How does a binder grip a surface that mixes charged groups, exposed hydrophobic side chains and proline-rich loops? Charges need partners to repay the water they shed, while hydrocarbon needs a close fit. Our target, a DUF3247 family protein from Xanthomonadaceae, poses both problems.

The target sequence is: MSREAPRVHVEAAALKRLEALALQLPQDAQVRLHLDDGSELCGLVSATPSVQAFYDADGREGMNAVLRLESFLDDGRAHAGGDHYLWLDRIRAVERLPNPSPPEPSTRRHPPDPNAPTRE

The starting binder, a three-helix miniprotein of 70 residues, is: GFEQVEKDYYLAKHFYERGNYELADRLYNRFKRDAALIEKTEEIEYYAEELEELVEEADKIKAKIEIALQ

Predicted starting complex, target first:
Amino acid sequence: MSREAPRVHVEAAALKRLEALALQLPQDAQVRLHLDDGSELCGLVSATPSVQAFYDADGREGMNAVLRLESFLDDGRAHAGGDHYLWLDRIRAVERLPNPSPPEPSTRRHPPDPNAPTRE
Amino acid sequence: GFEQVEKDYYLAKHFYERGNYELADRLYNRFKRDAALIEKTEEIEYYAEELEELVEEADKIKAKIEIALQ
Repeated sequence: MSREAPRVHVEAAALKRLEALALQLPQDAQVRLHLDDGSELCGLVSATPSVQAFYDADGREGMNAVLRLESFLDDGRAHAGGDHYLWLDRIRAVERLPNPSPPEPSTRRHPPDPNAPTRE
Repeated sequence: GFEQVEKDYYLAKHFYERGNYELADRLYNRFKRDAALIEKTEEIEYYAEELEELVEEADKIKAKIEIALQ
């Protein structure tokens, strides 16, 4: 069955929480996740999760999201498990880890305007 | 665009410096793909020198990654 989830959510507070979690997980963010079973998982977010409709085992429709994470150890070294997919509702907290930043947008070159004279 | 190419480079370097050579390698491959896409756009006209420098630096890191993964 397509779009199945182990759990789905319909309560307004739960939906608000799922959306708040998604906002903390932009693509390429490095994070430490604190999971509902008390475990932790570090990784690089492969894509921002999207809160979507799913059906549970009882056929009930509700919301959840899947997070894809390139996992790594606390110090950044490789994790034996590699890629992880986990349900967003398992996450109790997101901790952002240091991430290298590209140059600030105000210091970046911009593509040439096709109607502008060559500047450089 | 070129912003994505720069992000790929800095992420690959970041994980290389932390000893995560497998992830650094995957990010290098993403860098090469994204760099190749720029070469098909008008952006290359503006960023050619910067891209050449990034590719040179990324290839130095790739060589070190290959040694580390042996």

Every structure here is computed, and every effect on binding is a model's judgement of the interface, never a measurement. Replacements are always in the binder, and each mutant is compared with the reference, the best design so far.

## Positions 11 and 15

Does L11A with F15Y predict a stronger binder or a weaker one? Much weaker. In helix 1, L11 rests on target D28 and P100, and F15 on target Q30, L44 and F72. The mutant has no dependable pose. Alanine may leave a gap, or tyrosine's hydroxyl may be awkward to bury.

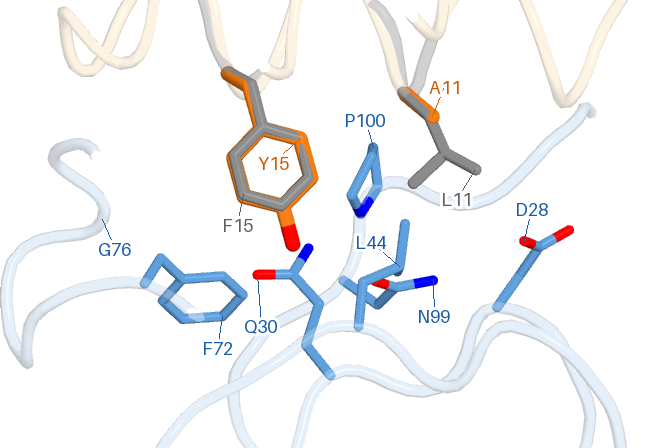
L11A and F15Y near target D28, L44, F72 and P100, with old side chains gray, new ones orange and the target blue. Here and below, any dashes link polar atoms that lie close in one sampled model; the text goes by what most predictions agree on, which may be fewer bonds.

## Positions 22, 30 and 43

Would E22Y, R30K and E43D make a stronger or weaker candidate? Far weaker, the model suggests. E22 grazes target A78, E43 has no lasting contact, and R30 in helix 2 pairs with target D28. No reliable pose emerges. Lysine keeps the charge but may miss arginine's reach.

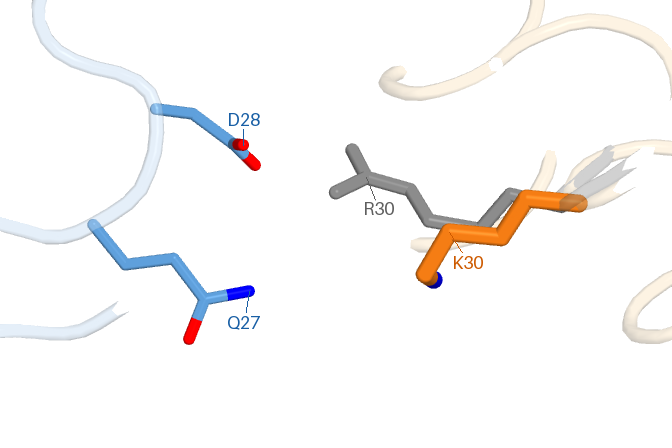
R30K beside target Q27 and D28.

## Positions 20 and 46

What is your verdict on N20L with Y46H: help, hindrance or neither? A large predicted hindrance. Loop residue N20 hydrogen-bonds to the backbone of target G76, which leucine's side chain cannot do. Y46 in helix 3 lies against target P111. The mutant's placement is uncertain, and either replacement could be responsible.

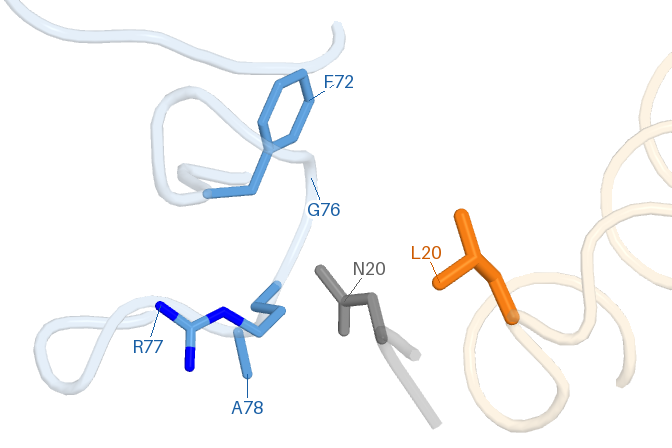
N20L by target G76, R77 and A78.

## Positions 6 and 46

Is E6K with Y46S expected to bind more strongly or more weakly? Much more weakly, with no trustworthy pose. E6 has no regular partner, so suspicion falls on losing the Y46 ring from target P111, though the charge reversal may contribute.

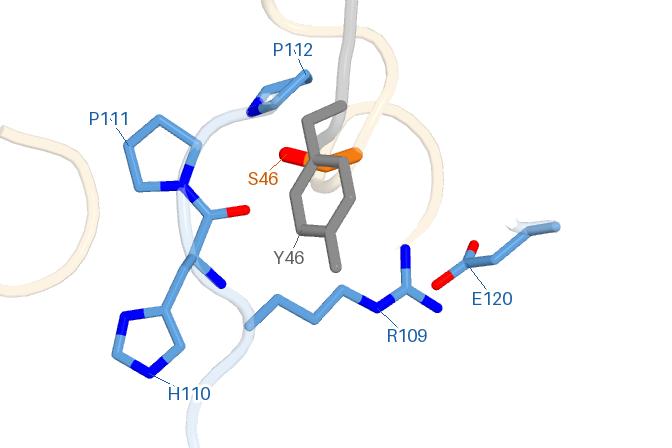
Y46S near target H110 and P111.

## Positions 2, 6 and 50

Would F2Y, E6S and E50D give a stronger or weaker candidate? Stronger, by prediction. The shorter D50 keeps the salt bridge to target R109 and adds a hydrogen bond to H110. Y2 and S6, at previously idle positions, brush target P105 and P102.

Meanwhile binder L11 reaches target L44, K7 leaves target D28 for P102, and binder D8 sits near D28's like charge. The net gain belongs to all three replacements, which enter the reference.

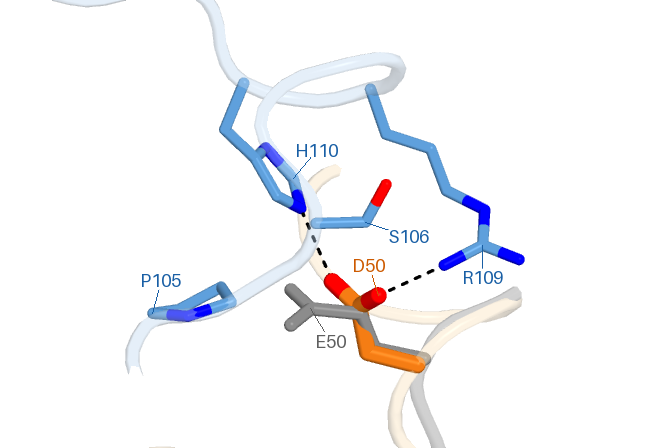
E50D near target R109 and H110.

## Positions 7 and 15

Do K7N and F15Y help, hinder or neither? They are predicted to hinder greatly. K7 lies along target P102 and F15 against target L44 and F72, but the mutant has no convincing pose. F15Y recurs in a setback, hinting that this patch dislikes a hydroxyl.

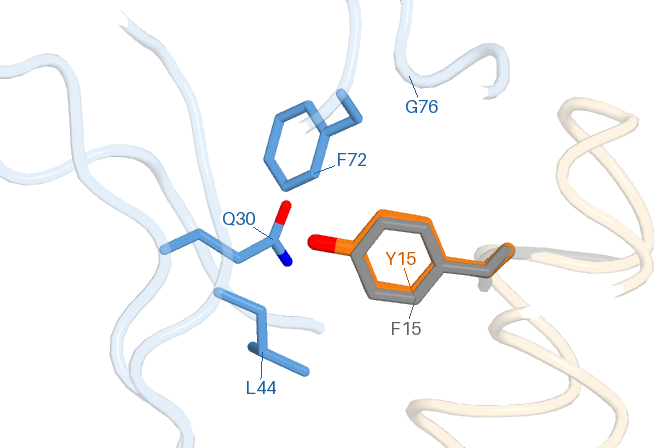
F15Y facing target Q30, L44 and F72.

## Positions 11, 26 and 46

Which describes L11Y, R26N and Y46R, stronger or weaker? Far weaker in the model, which cannot place the mutant reliably. Tyrosine may fit poorly among target D28, L44 and P100. Asparagine gives up R26's salt bridge to target E70, and arginine replaces a ring that packs and hydrogen-bonds with target H110.

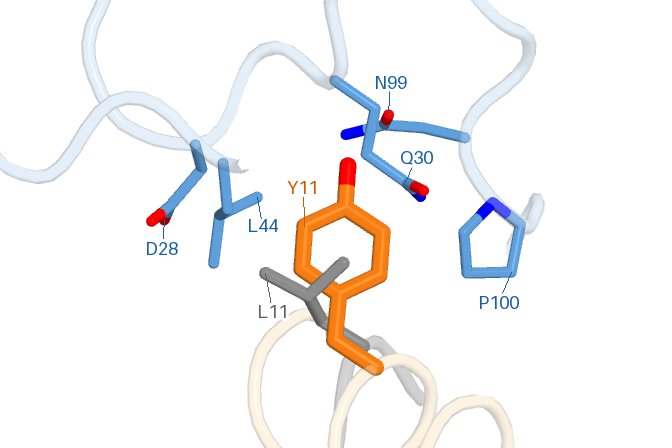
L11Y among target D28, L44 and P100.

## Positions 8, 30 and 49

Is a mutant with D8R, R30Y and E49Q a stronger or weaker prospect? Weaker, the calculation says. R8 turns repulsion from target D28 into a salt bridge, but Y30 loses the one R30 made there. Q49 still touches target R109, without E49's charge pairing. The new bridge apparently cannot cover these losses.

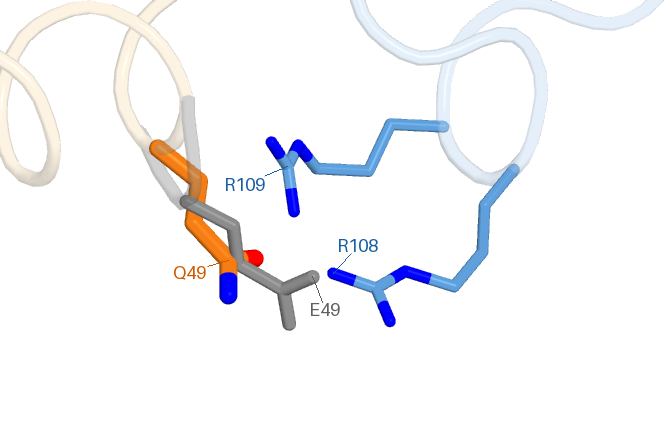
E49Q beside target R108 and R109.

## Positions 11 and 20

Are L11K and N20L a help or a hindrance? A major hindrance, as computed, with no settled pose. Lysine might pair with target D28, but it also brings charge toward L44 and P100. L20 again forfeits the hydrogen bond to target G76.

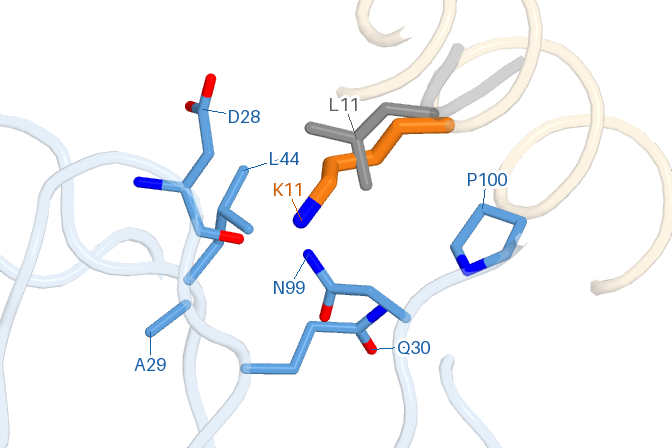
L11K near target D28, L44 and P100.

## Positions 7, 11 and 20

Should we expect stronger or weaker binding from K7L, L11H and N20H? Much weaker. The original residues touch target P102, P100 and G76 respectively, and the mutant's pose is unresolved. Histidine may match neither leucine's nonpolar shape nor asparagine's bonding geometry.

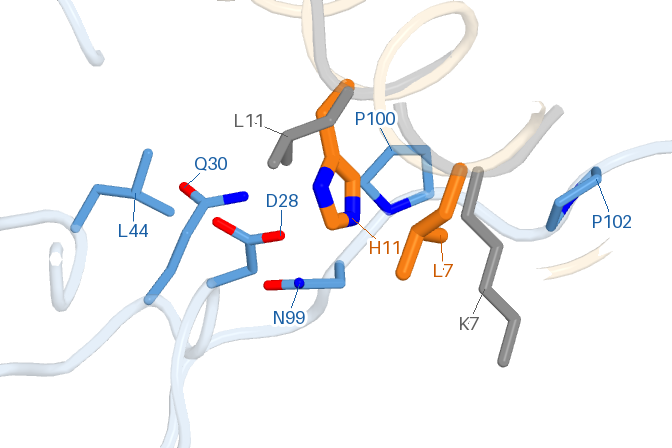
K7L and L11H near target D28, P100 and P102.

## Positions 4, 8 and 15

Would Q4K, D8K and F15S strengthen or weaken the candidate? The prediction is far weaker. Position 4 stays unengaged and K8 pairs with target D28, but S15 loses phenylalanine's packing. Binder H14 also lets go of target Q30, while binder R30 moves from D28 to E70 and, with R26, nears the like-charged target R68. Removing the ring plausibly unsettles its neighbours.

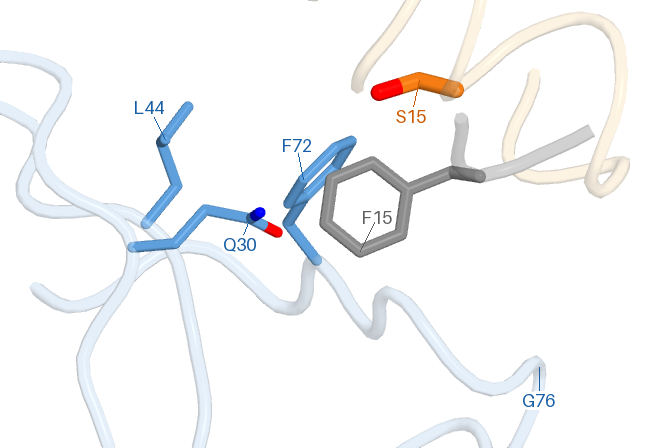
F15S opposite target Q30, L44 and F72.

## Positions 18, 23 and 49

How would you judge R18K, L23F and E49D? As modelled, they hinder severely. K18 loses touch with target G76 and D49 with target R109. F23 keeps leucine's partners, target L44 and E70, but the binder shifts: L11 and L27 leave L44, and D50 loses its bridge to R109. The larger ring may be prying the surfaces apart.

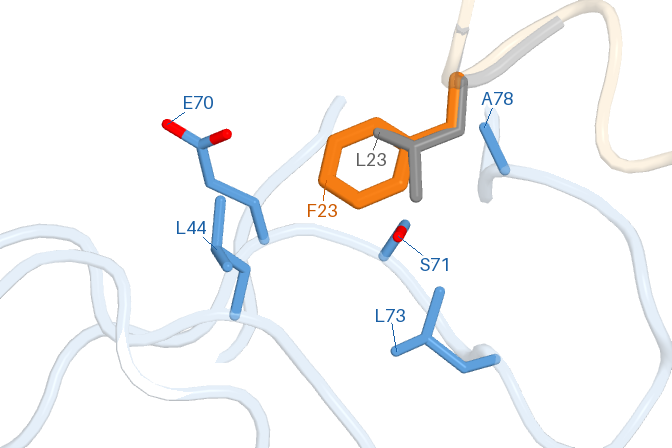
L23F near target L44 and E70.

## Positions 7, 47 and 53

Do K7Q, Y47T and E53I predict stronger or weaker binding? Much weaker, without a credible pose. In the reference, K7 touches target P102, Y47 covers target P105 and H110, and E53 pairs with target R109. Losing a ring and two charges may loosen this whole loop region.

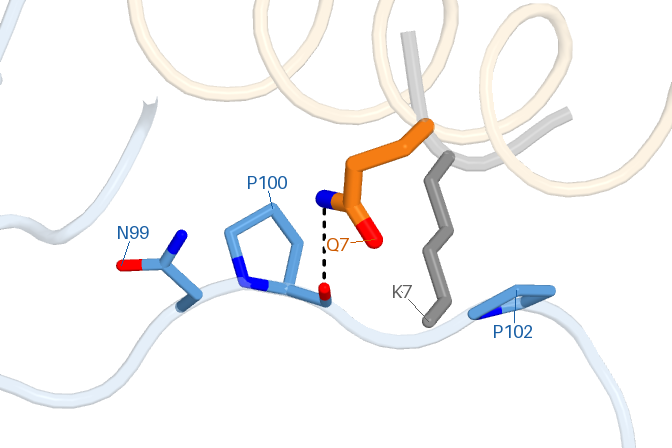
K7Q near target P100 and P102.

## Positions 55 and 57

Would V55I with E57K be a stronger or weaker candidate? Stronger, the model suggests. Neither helix 3 position holds the target before or after, so direct contacts do not explain it. Elsewhere, Y2 settles on target P105 and K7 returns from P102 to pair with D28, while L11 leaves target L44 and D50 loses its H110 hydrogen bond. Both replacements join the reference.

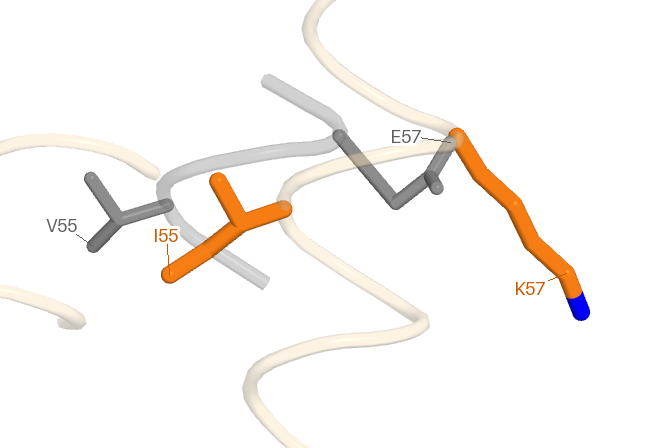
V55I and E57K, with no target residue near enough to draw.

## Positions 6, 45 and 46

Will S6Y, E45I and Y46S help or hurt? They are expected to hurt greatly, and the pose is doubtful. S6 only skims target P102 and E45 has no steady partner, whereas Y46 now rests on target P112. Its ring is again the likeliest loss.

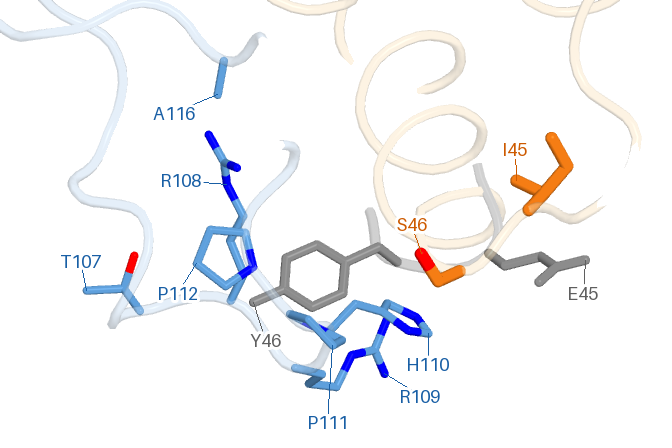
Y46S and E45I near target H110, P111 and P112.

## Positions 11 and 30

Is L11H with R30Y stronger or weaker? Far weaker by prediction, with no secure placement. Both original residues engage target D28, L11 by packing and R30 by charge, so the pair probably undermines one site from two sides.

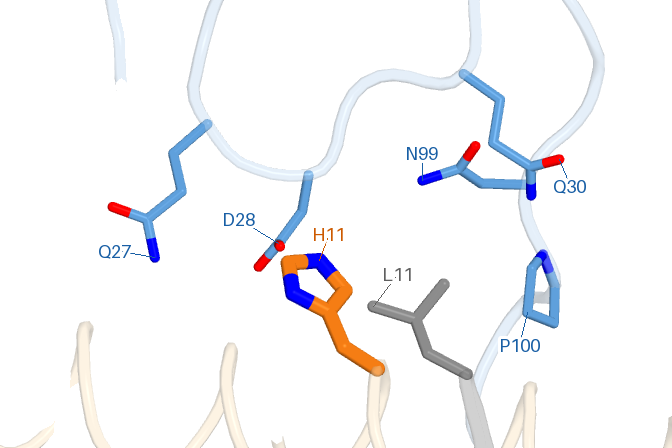
L11H beside target D28 and P100.

## Positions 11, 27 and 44

Would L11D, L27Q and I44M make a stronger or weaker contender? Much weaker, as computed, and no clear pose forms. Aspartate would bring like charge toward target D28, and glutamine puts a polar group where L27 covers target L44. Binder I44 has no consistent target contact.

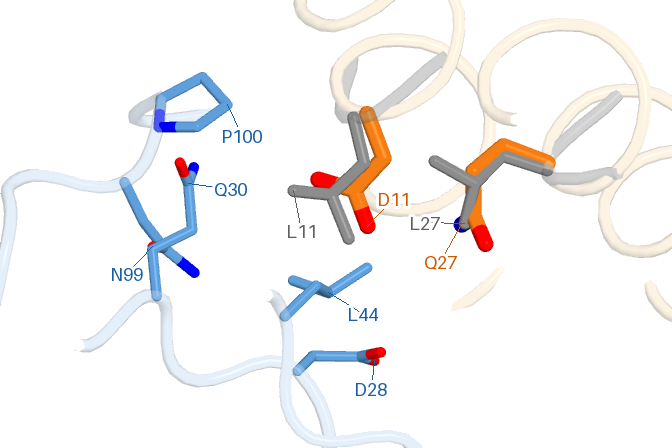
L11D and L27Q near target D28 and L44.

## Positions 15, 46 and 48

What do you make of F15A, Y46F and A48V? A large predicted hindrance, leaving the pose undetermined. Alanine removes the ring from target L44 and F72. F46 retains a ring where tyrosine met target P112, and A48 holds no target residue, so F15A is the leading suspect.

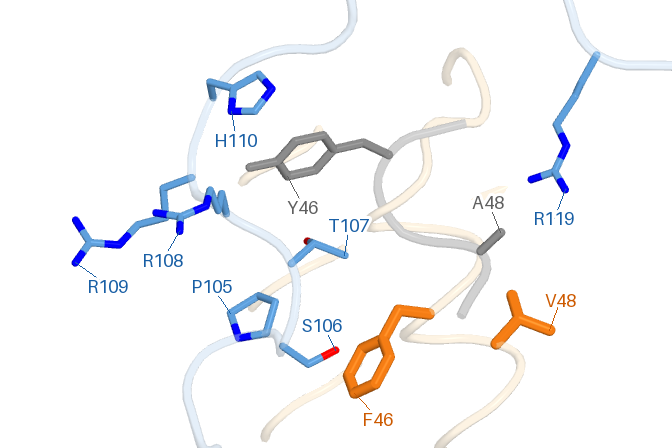
Y46F and A48V near target R109 and H110.

## Positions 22, 26 and 61

Do E22P, R26K and I61L predict a stronger binder or a weaker one? A stronger one. P22 packs against target A78, which glutamate only grazed, and proline often suits a helix's start. K26 keeps arginine's salt bridge to target E70 and adds D83. Position 61 remains out of contact. The two helix 2 changes probably explain the gain, and all three are kept.

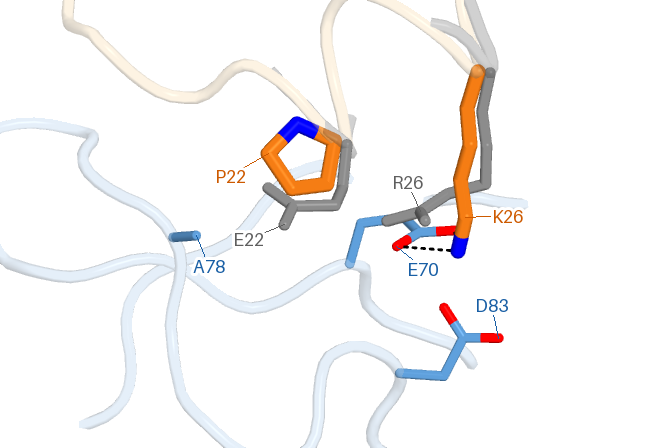
E22P and R26K near target E70, A78 and D83.

## What the target asks for

The best design combines F2Y, E6S, E22P, R26K, E50D, V55I, E57K and I61L. It is predicted to bind far better than the start, with a confidently modelled interface.

Its sequence is: GYEQVSKDYYLAKHFYERGNYPLADKLYNRFKRDAALIEKTEEIEYYAEDLEELIEKADKLKAKIEIALQ

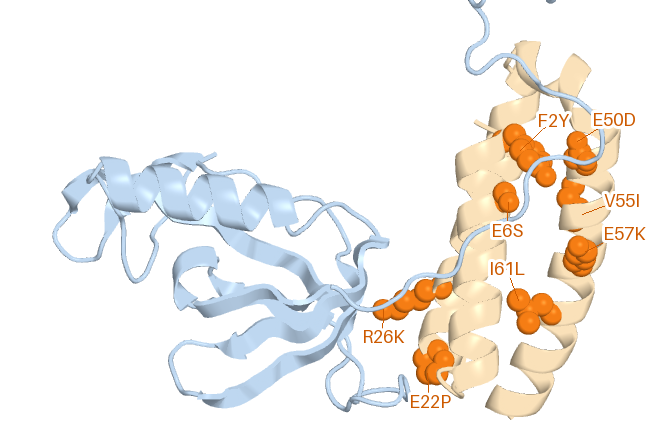
The final complex, with the target pale blue, the binder pale orange and changed side chains as orange spheres.

Since no replacement is tested alone, each preference is an inference. The predictions favor a hydrophobic centre: binder F15, L23 and L27 around target L44, with L11 against D28 and P100. Around it they favor positive charge, with binder K7 and R30 at target D28, and K26 at E70 and D83.

Binder H14 and N20 supply hydrogen bonds to target Q30 and the G76 backbone, and P22 fits against A78. Along the target's proline-rich stretch, the predictions favor tyrosines at binder positions 2, 10, 46 and 47, with D50 bonding to the backbone of target S106.

They argue against changing the size or polarity of binder L11 and F15, enlarging L23, or replacing N20, R30 or Y46. An added salt bridge at position 8 does not appear to compensate for losses at positions 15 or 30.